# Substitutions in a minibinder designed against RecX

## The starting interface

The starting design was a 92-residue minibinder that laid its fourth helix along the target, the regulatory protein RecX from Aquificota, with an acidic loop and helix 3 alongside. All structures and binding effects described here were predicted by a model, and none was measured in an experiment.

Target sequence: MDSNVKKYAYKLLSRRDYFKEELRNKLLRKGFEEEKVDEVIKHLENQGLLNDEKLKERYKEIYINKGKSFAKLKNSLFRKGITEIDLSEEEELKSALNLLKKSFKKEKTFENMVKFLKNRGFRYSVIKKAIEITLKEEE

Starting binder sequence: QRNRRERRLYRELLAELFRLYFKKNGGDDDSDEIISKFQEVLRRDEEEDDDDDDDDEDDEEEEKLLKGLPDEAIEAFYIFRILLRWYFRQRQ

Predicted starting complex, target first:
């Protein structure tokens, strides 16, 4: 296994997590030989340092905590080469509720909350449920 | 602030582990300089925004700090850095 490719891959991973195809492409763009890159990618996967499914779940956690929509998650991961990602309506509902609690400053009316969440890309079924829950908590 | 104190403690613990490792493997003369460089890289990490989108460009200052060190020491440092980042992620 080529030590220069391995060292550079560890350097990149030391700064953040990568999806397998994402890291592979970055190593190729650095100028490393494809066969040597593929060997290192397999090695890192065997070590547990690359795991696309765990990283997908990590991004879902981040986006839920920050109050981001499924559309934003999907777009972000698409740019990283991930085309299969799911954020359930229940998961996106948690995200919408987090966003309303942390960032919504206007009067809590249906109209204001619909506009706020729709502008941020939330699915309508999620918007409807988030508003119902939020208005009940105001009682 | 609590995380900053924990990160400092981990930098000191990591330094002690590296001192023991280098002593066992016969590298005592260079170990303090190597350890000091690794601690400075880790200290700079605390100054960066954790909320940031990933930077795809090389860090020239980090590369200068690590220049000339043995490859196996640099790789070990990178692996410890990965594990530290994962540890602090779980504690949030």
């Amino acid at each position: 296994m080529d030590s220069n490719v391995k060292k550079y891959a560890y350097k990149l991973l030391s700064r953040r997590d990568y999806f397998k195809e994402e890291l592979r492409n970055k190593l190729l763009r650095k100028g490393f030989e494809e066969e040597k890159v593929d060997e290192v990618i397999k090695h890192l996967e065997n070590q547990g340092l690359l795991n696309d499914e765990k990283l997908k779940e990590r991004y879902k956690e981040i986006y839920i905590n920050k109050g981001k929509s499924f559309a934003k998650l999907k777009n972000s991961l698409f740019r990283k080469g991930i085309t299969e990602i799911d954020l359930s309506e229940e998961e996106e509902l948690k995200s919408a509720l987090n966003l309303l609690k942390k960032s919504f400053k206007k009067e809590k009316t249906f109209e204001n909350m619909v506009k706020f969440l729709k502008n941020r890309g939330f699915r309508y079924s999620v918007i409807k449920k988030a508003i119902e829950i939020t208005l009940k908590e105001e009682e | 602030q609590r995380n900053r104190r924990e990160r400092r403690l981990y930098r000191e613990l990591l330094a002690e582990l590296f001192r023991l490792y280098f002593k066992k493997n016969g590298g005592d003369d260079d170990s303090d300089e190597i350890i000091s460089k690794f601690q400075e890289v880790l200290r700079r990490d605390e100054e960066e925004d954790d909320d940031d989108d990933d930077d795809d460009e090389d860090d020239e200052e980090e590369e200068k700090l690590l220049k000339g060190l043995p490859d196996e020491a640099i790789e070990a440092f990178y692996i410890f850095r990965i594990l530290l980042r994962w540890y602090f992620r779980q504690r949030q």

At one end of binder helix 4, D71, I74 and E75 gathered around target K7. In the middle, binder Y78, I79, R81 and I82 covered the target surface formed by Y10, K11, L13 and S14. At the other end, binder R85, W86 and R89 converged on target D17. Outside this helix, binder D54, D56, D58, E62 and E63 formed salt bridges with the basic target residues K11, R15, R16 and K26.

## The ends of helix 4 and the acidic flank

Step 1 introduced D32E/D71N, which was expected to enhance affinity. Binder D71 had formed a salt bridge with target K7, and the neutral N71 hydrogen-bonded to the same lysine, so a charge did not appear necessary there. Binder position 32 had no lasting contact with the target in either form. The gain could not be assigned to one substitution, and both were carried forward.

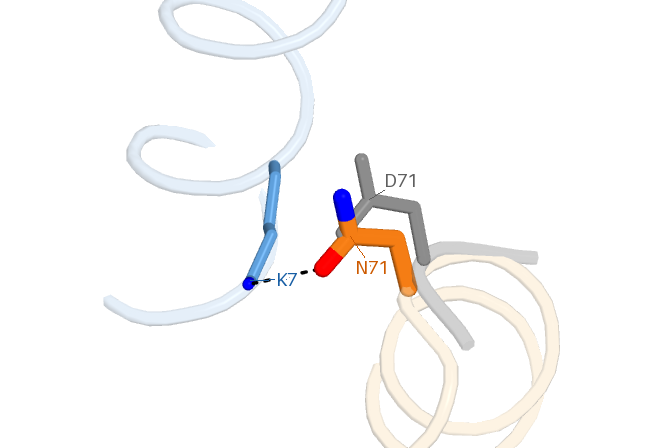
D71N is shown with target K7, with the old side chain in gray, the new one in orange and the target in blue. Here and below, any dashes link polar atoms that lie close in one sampled model; a bond that most other predictions lack is treated as absent in the text.

With D53W/R85W in step 2, the modelled interface deteriorated relative to the best design so far. Binder R85 had rested against target R16, hydrogen-bonded to the L13 backbone and formed a salt bridge with D17. W85 kept the backbone bond, added another to target S14 and spread across S14 to D17, but could not pair with the aspartate's charge. Binder W53 also gained contact with target R15. The added surface apparently did not make up for the salt bridge.

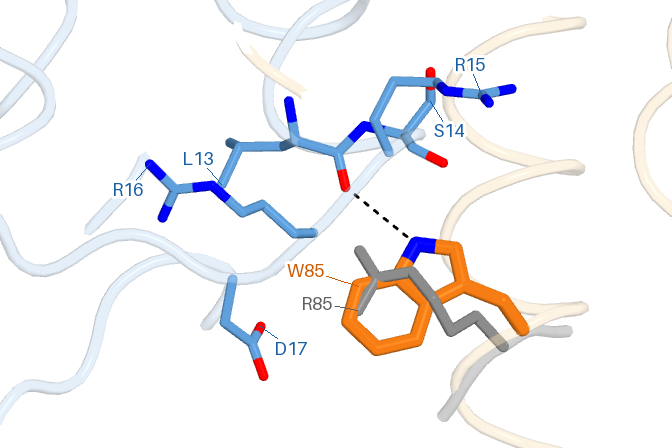
R85W is shown with target residues L13 to D17.

Step 3, E62K/R85W, came out far behind in the prediction. This time binder W85 kept only the contact with target R16, and binder W86 lost its hydrogen bond to target D17. Binder E62 had formed a salt bridge with target R15, whereas K62 placed a positive charge beside it. That repulsion plausibly deepened the loss, although binder D45 picked up a salt bridge to the same arginine.

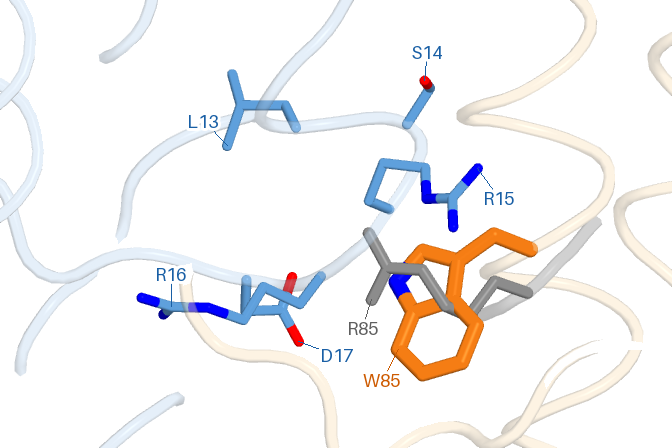
R85W is shown beside target L13, S14, R15, R16 and D17.

In step 4, D51S/E72D was computed to be favorable. Binder S51 gave up the salt bridge that D51 had made with target K66, and binder position 72 stayed clear of the target before and after. The contacts did not explain the improvement. Both substitutions were retained, and the best design so far became D32E/D51S/D71N/E72D.

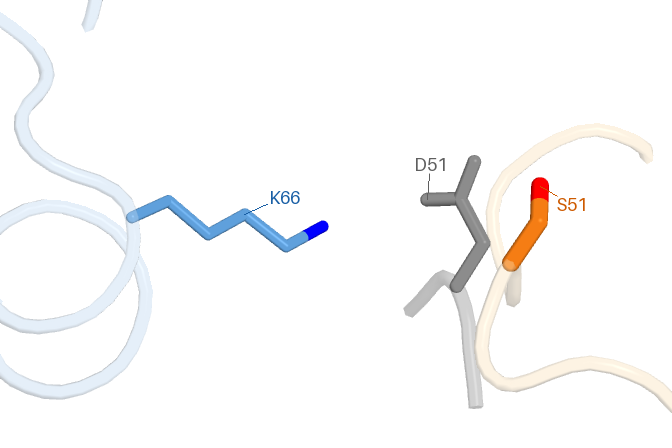
D51S is shown with target K66.

## The middle of helix 4 and the acidic loop

The I82V/L83Y variant of step 5 was less likely to bind, by the model. Binder I82 had contacted target L13, S14 and L49, and the shorter valine no longer reached L49. Binder Y83 did reach that leucine, which L83 had not, but binder E75 lost contact with target Y10. The tyrosine seemed a poor replacement for the reach of isoleucine, and the pair was discarded.

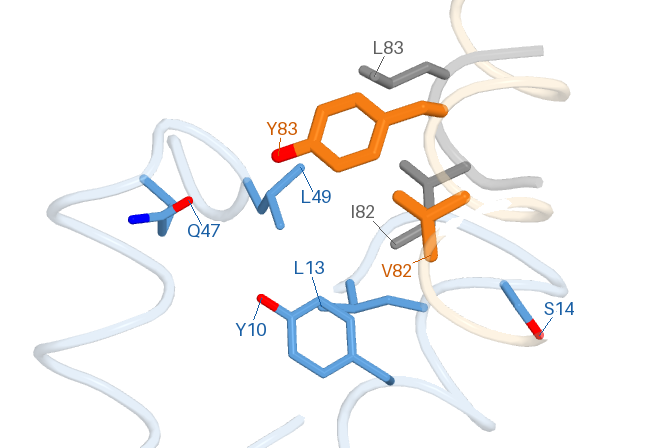
I82V/L83Y is shown with target Y10, L13, S14, Q47 and L49.

Step 6, D58L/E63D, left predicted affinity about the same and was not adopted. Binder D58 had by then only grazed the target, so leucine had little to disrupt. Binder D63 preserved the salt bridge of E63 with target K11 and added one with R15, while binder D56 lost its pairing with target K26. These exposed charge pairs may have been largely interchangeable.

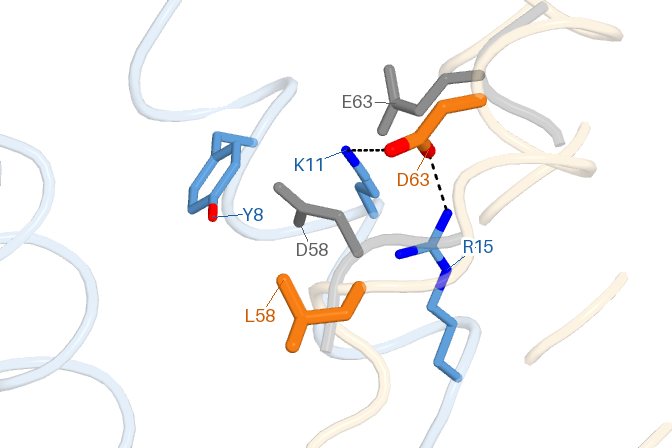
D58L/E63D is shown with target Y8, K11 and R15.

Q1G/I79E, in step 7, was expected to reduce affinity. Binder I79 had lain against the ring of target Y10. E79 remained there and added a hydrogen bond, but a carboxylate is costly to shield from water and probably suited the aromatic surface less well. Binder I82 also lost target L49, and binder D56 lost its salt bridge with target R16. Neither residue at binder position 1 engaged the target.

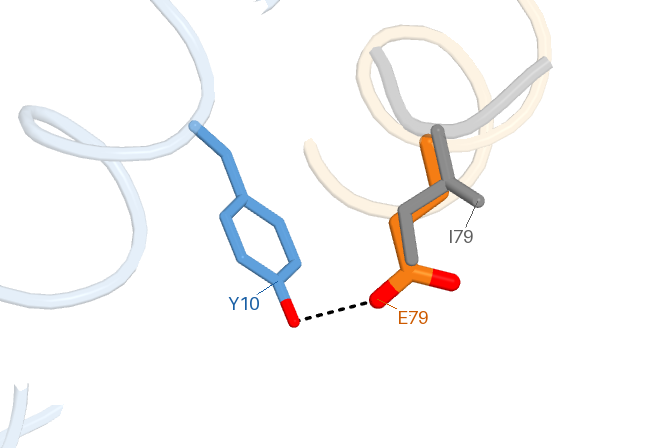
I79E is shown with target Y10.

For S51N/D52E in step 8, the prediction was essentially unchanged, and the best design so far was kept. Neither binder loop position held a persistent contact before or after, and only the close fit of binder D56 against target K26 was lost. Conservative changes appeared to be tolerated in this stretch.

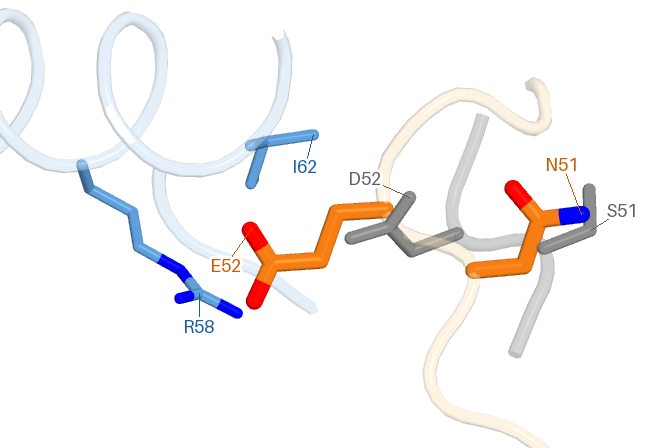
S51N/D52E is shown with target R58 and I62.

Step 9 tested D55G/I79E, which was computed to be unfavorable. Binder G55 just brushed target R15 and R16, where D55 had made no stable contact. Binder E79 again lay against target Y10, now without a hydrogen bond, and binder E75 lost both that tyrosine and its salt bridge with target K6. The new acid may have disturbed the glutamate one helical turn away.

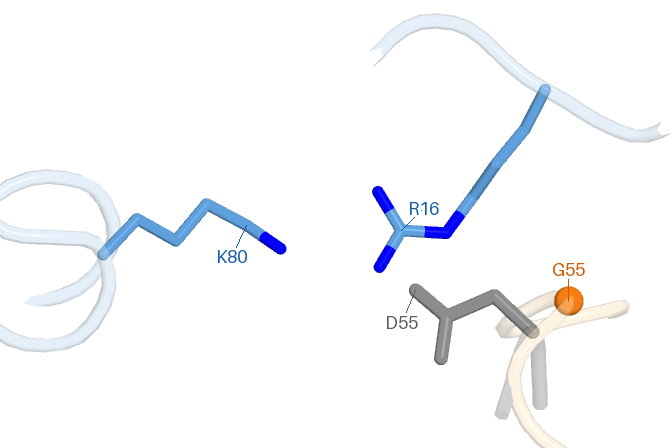
D55G is shown with target R16 and K80.

D55N/E63Q came out roughly level in the prediction in step 10 and was not carried forward. Binder position 55 stayed off the target. Binder Q63 reduced the salt bridge with target K11 to a glancing contact, and binder I74 slipped away from target K7. The charge at binder position 63 therefore seemed dispensable.

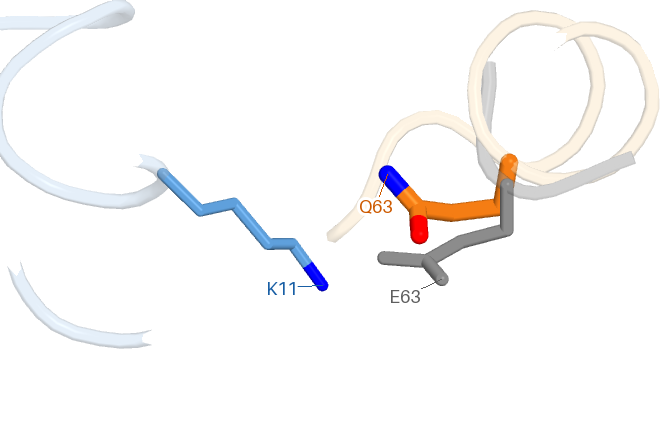
E63Q is shown with target K11.

## The binding face of helix 4

In step 11, I74D/R85Q was far less likely to bind, by the model, which could not place the binder reliably. Binder I74 had lain along target K7, and binder R85 had linked target L13, R16 and D17. Aspartate removed a hydrophobic side chain at one end of the helix, and glutamine removed a positive charge at the other. Either could have contributed, but the new contacts could not be assessed.

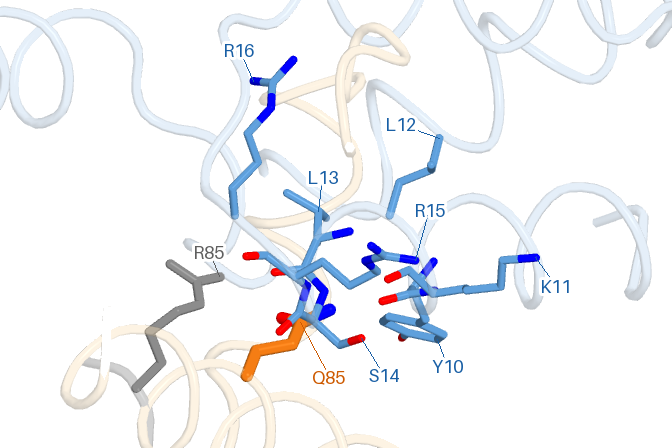
R85Q is shown with target residues Y10 to R16, with the variant laid onto the earlier design's pose.

The modelled interface deteriorated with E62Y/R81L in step 12. Binder L81 still touched target S14 but could not donate the hydrogen bond that R81 had supplied. Binder E62 had been only marginally in contact with target R15, and Y62 found no partner. The binder also shifted, so that its D56 lost target R16 and K26, while its V41 met target R15 and its D45 paired with target R58. This movement made a single cause hard to identify.

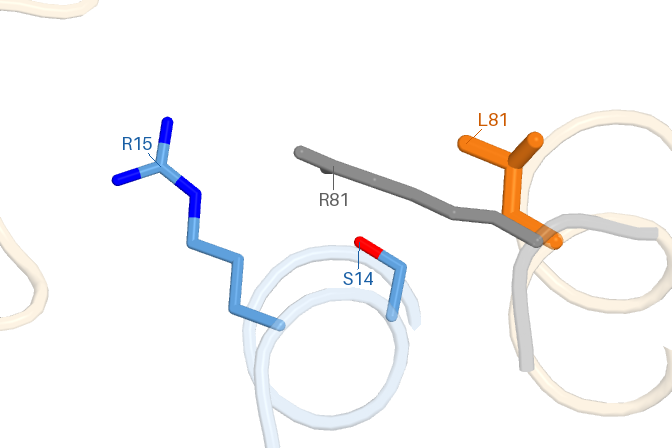
R81L is shown with target S14 and R15.

Step 13, R81M/W86L, came out behind in the prediction. Like leucine, binder M81 touched target S14 without hydrogen-bonding to it. Binder W86 had donated a hydrogen bond to target D17 and rested against L49, whereas L86 only skimmed both. Binder I82 also lost target L49. Both new side chains lacked a donor, which probably mattered on this partly polar surface.

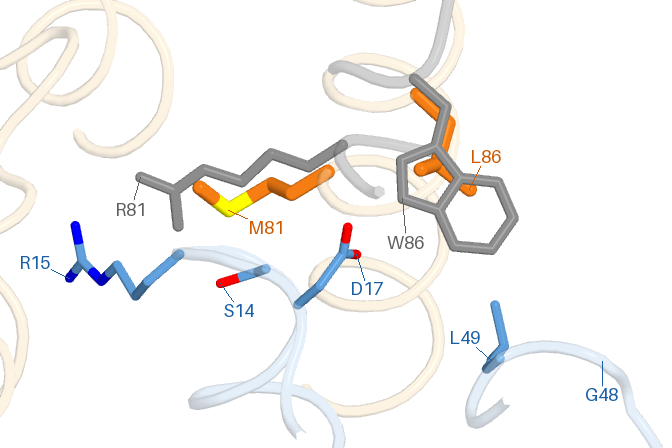
R81M/W86L is shown with target S14, R15, D17, G48 and L49.

R81T/W86N, in step 14, was expected to reduce affinity sharply. Binder T81 touched target S14 but did not restore the hydrogen bond, and binder N86 engaged neither target D17 nor L49. Both residues can donate hydrogen bonds but are much shorter than those they replaced, which suggested that reach was needed as well as polarity.

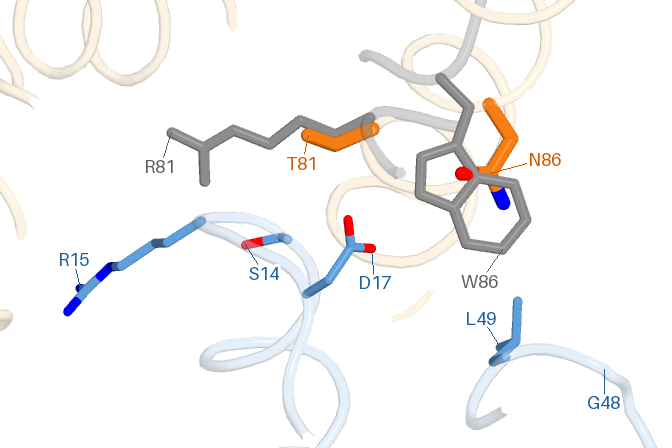
R81T/W86N is shown with target S14, R15, D17, G48 and L49.

Step 15, I74L/Y78F, was computed to be about neutral and was not retained. Binder F78 reproduced the contacts of tyrosine with target Y10, K11 and S14, so the hydroxyl appeared to add little. Binder L74 met target K7 more lightly than isoleucine had, without an evident cost.

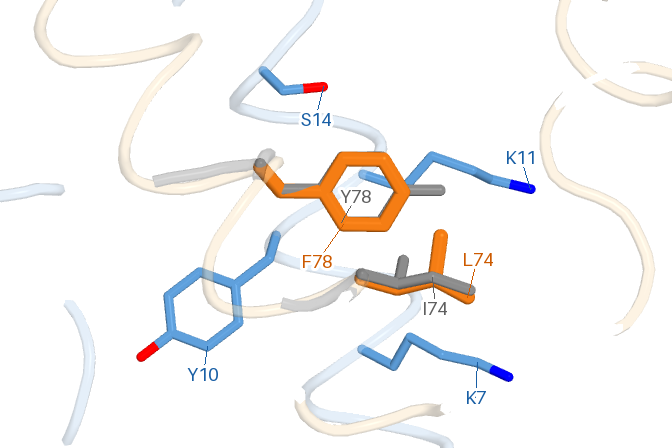
I74L/Y78F is shown with target K7, Y10, K11 and S14.

With I35L/I79E in step 16, the modelled interface deteriorated markedly. Binder position 35 remained away from the target, and binder E79 took the place of isoleucine against target Y10. Binder E75 again lost target K6 and Y10, binder I82 lost target L49, and binder D56 came close to the like-charged target E22. I79E was never tested alone, but it fared poorly with three different partners, which implicated the glutamate. The larger loss here might have reflected an effect of I35L on the binder's fold.

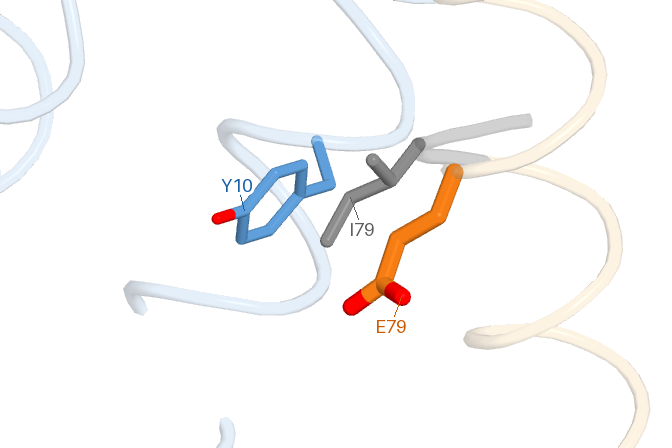
I79E is shown next to target Y10.

The Y78L/W86I variant of step 17 was less likely to bind, by the model. Binder L78 kept target Y10 and K11 but lost S14, which both aromatic residues had covered. Binder I86 lacked the hydrogen bond to target D17 and only grazed L49, from which binder I82 also withdrew. The smaller side chains apparently left too little of the target covered.

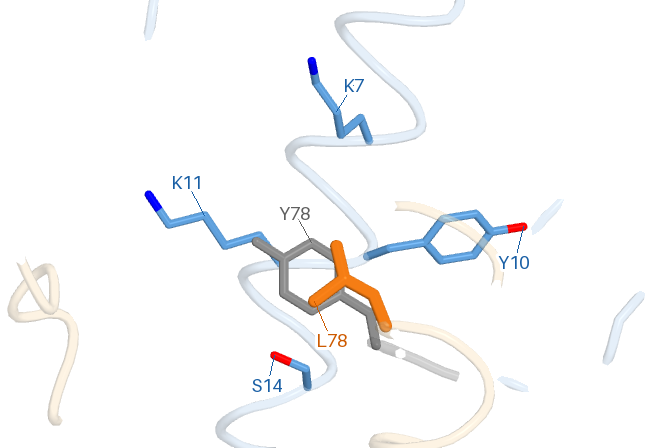
Y78L is shown with target K7, Y10, K11 and S14.

In step 18, I82V/W86L was computed to be unfavorable. Binder V82 again kept target L13 and S14 but fell short of L49. Binder L86 lost the hydrogen bond to target D17 and made only slight contact with L49. The target leucine was thus left without either of its close partners, a likely reason for the decline.

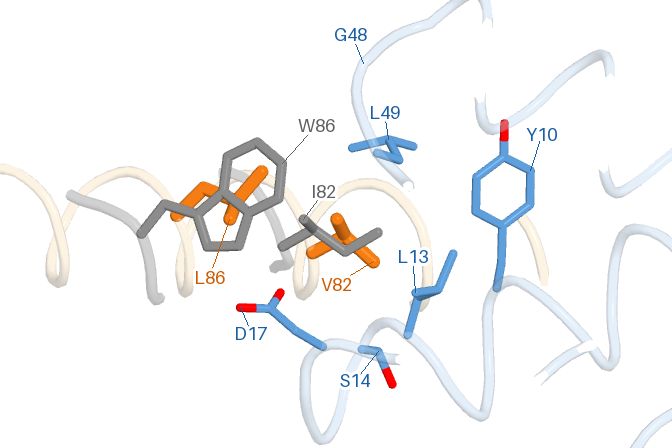
I82V/W86L is shown with target Y10, L13, S14, D17, G48 and L49.

## The interface as a whole

The best design overall came from step 4 and carried D32E/D51S/D71N/E72D. It came out ahead of the starting design in the prediction, and its interface was modelled with confidence.

Final binder sequence: QRNRRERRLYRELLAELFRLYFKKNGGDDDSEEIISKFQEVLRRDEEEDDSDDDDDEDDEEEEKLLKGLPNDAIEAFYIFRILLRWYFRQRQ

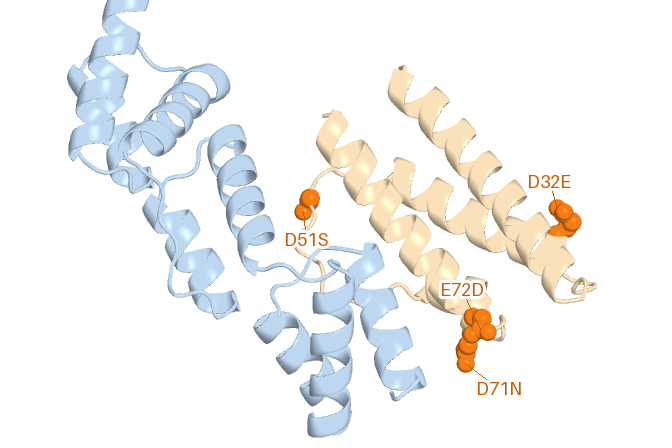
The whole final complex is shown with the target in pale blue, the binder in pale orange and the side chains that differ from the start as orange spheres.

The predictions favored an interface carried by binder helix 4, although paired substitutions left each position's role an inference. Its middle called for an aromatic ring at position 78, either tyrosine or phenylalanine, a hydrophobic I79 against target Y10, and an I82 long enough to reach target L49. Long hydrogen-bond donors were preferred further along: R81 for target S14, R85 for the target L13 backbone and D17, and W86 for target D17 and the L49 surface. Near target K7, a neutral N71 and either isoleucine or leucine at binder position 74 were compatible with predicted binding. Binder E75 and R89 kept their salt bridges with target K6 and D17 but were never substituted.

The acidic flank tolerated more variation, including the loss of individual salt bridges. The predictions argued against a positive charge at binder position 62 beside target R15, an acid at position 79, removal of the charge at position 85, and smaller side chains at positions 81, 82 and 86.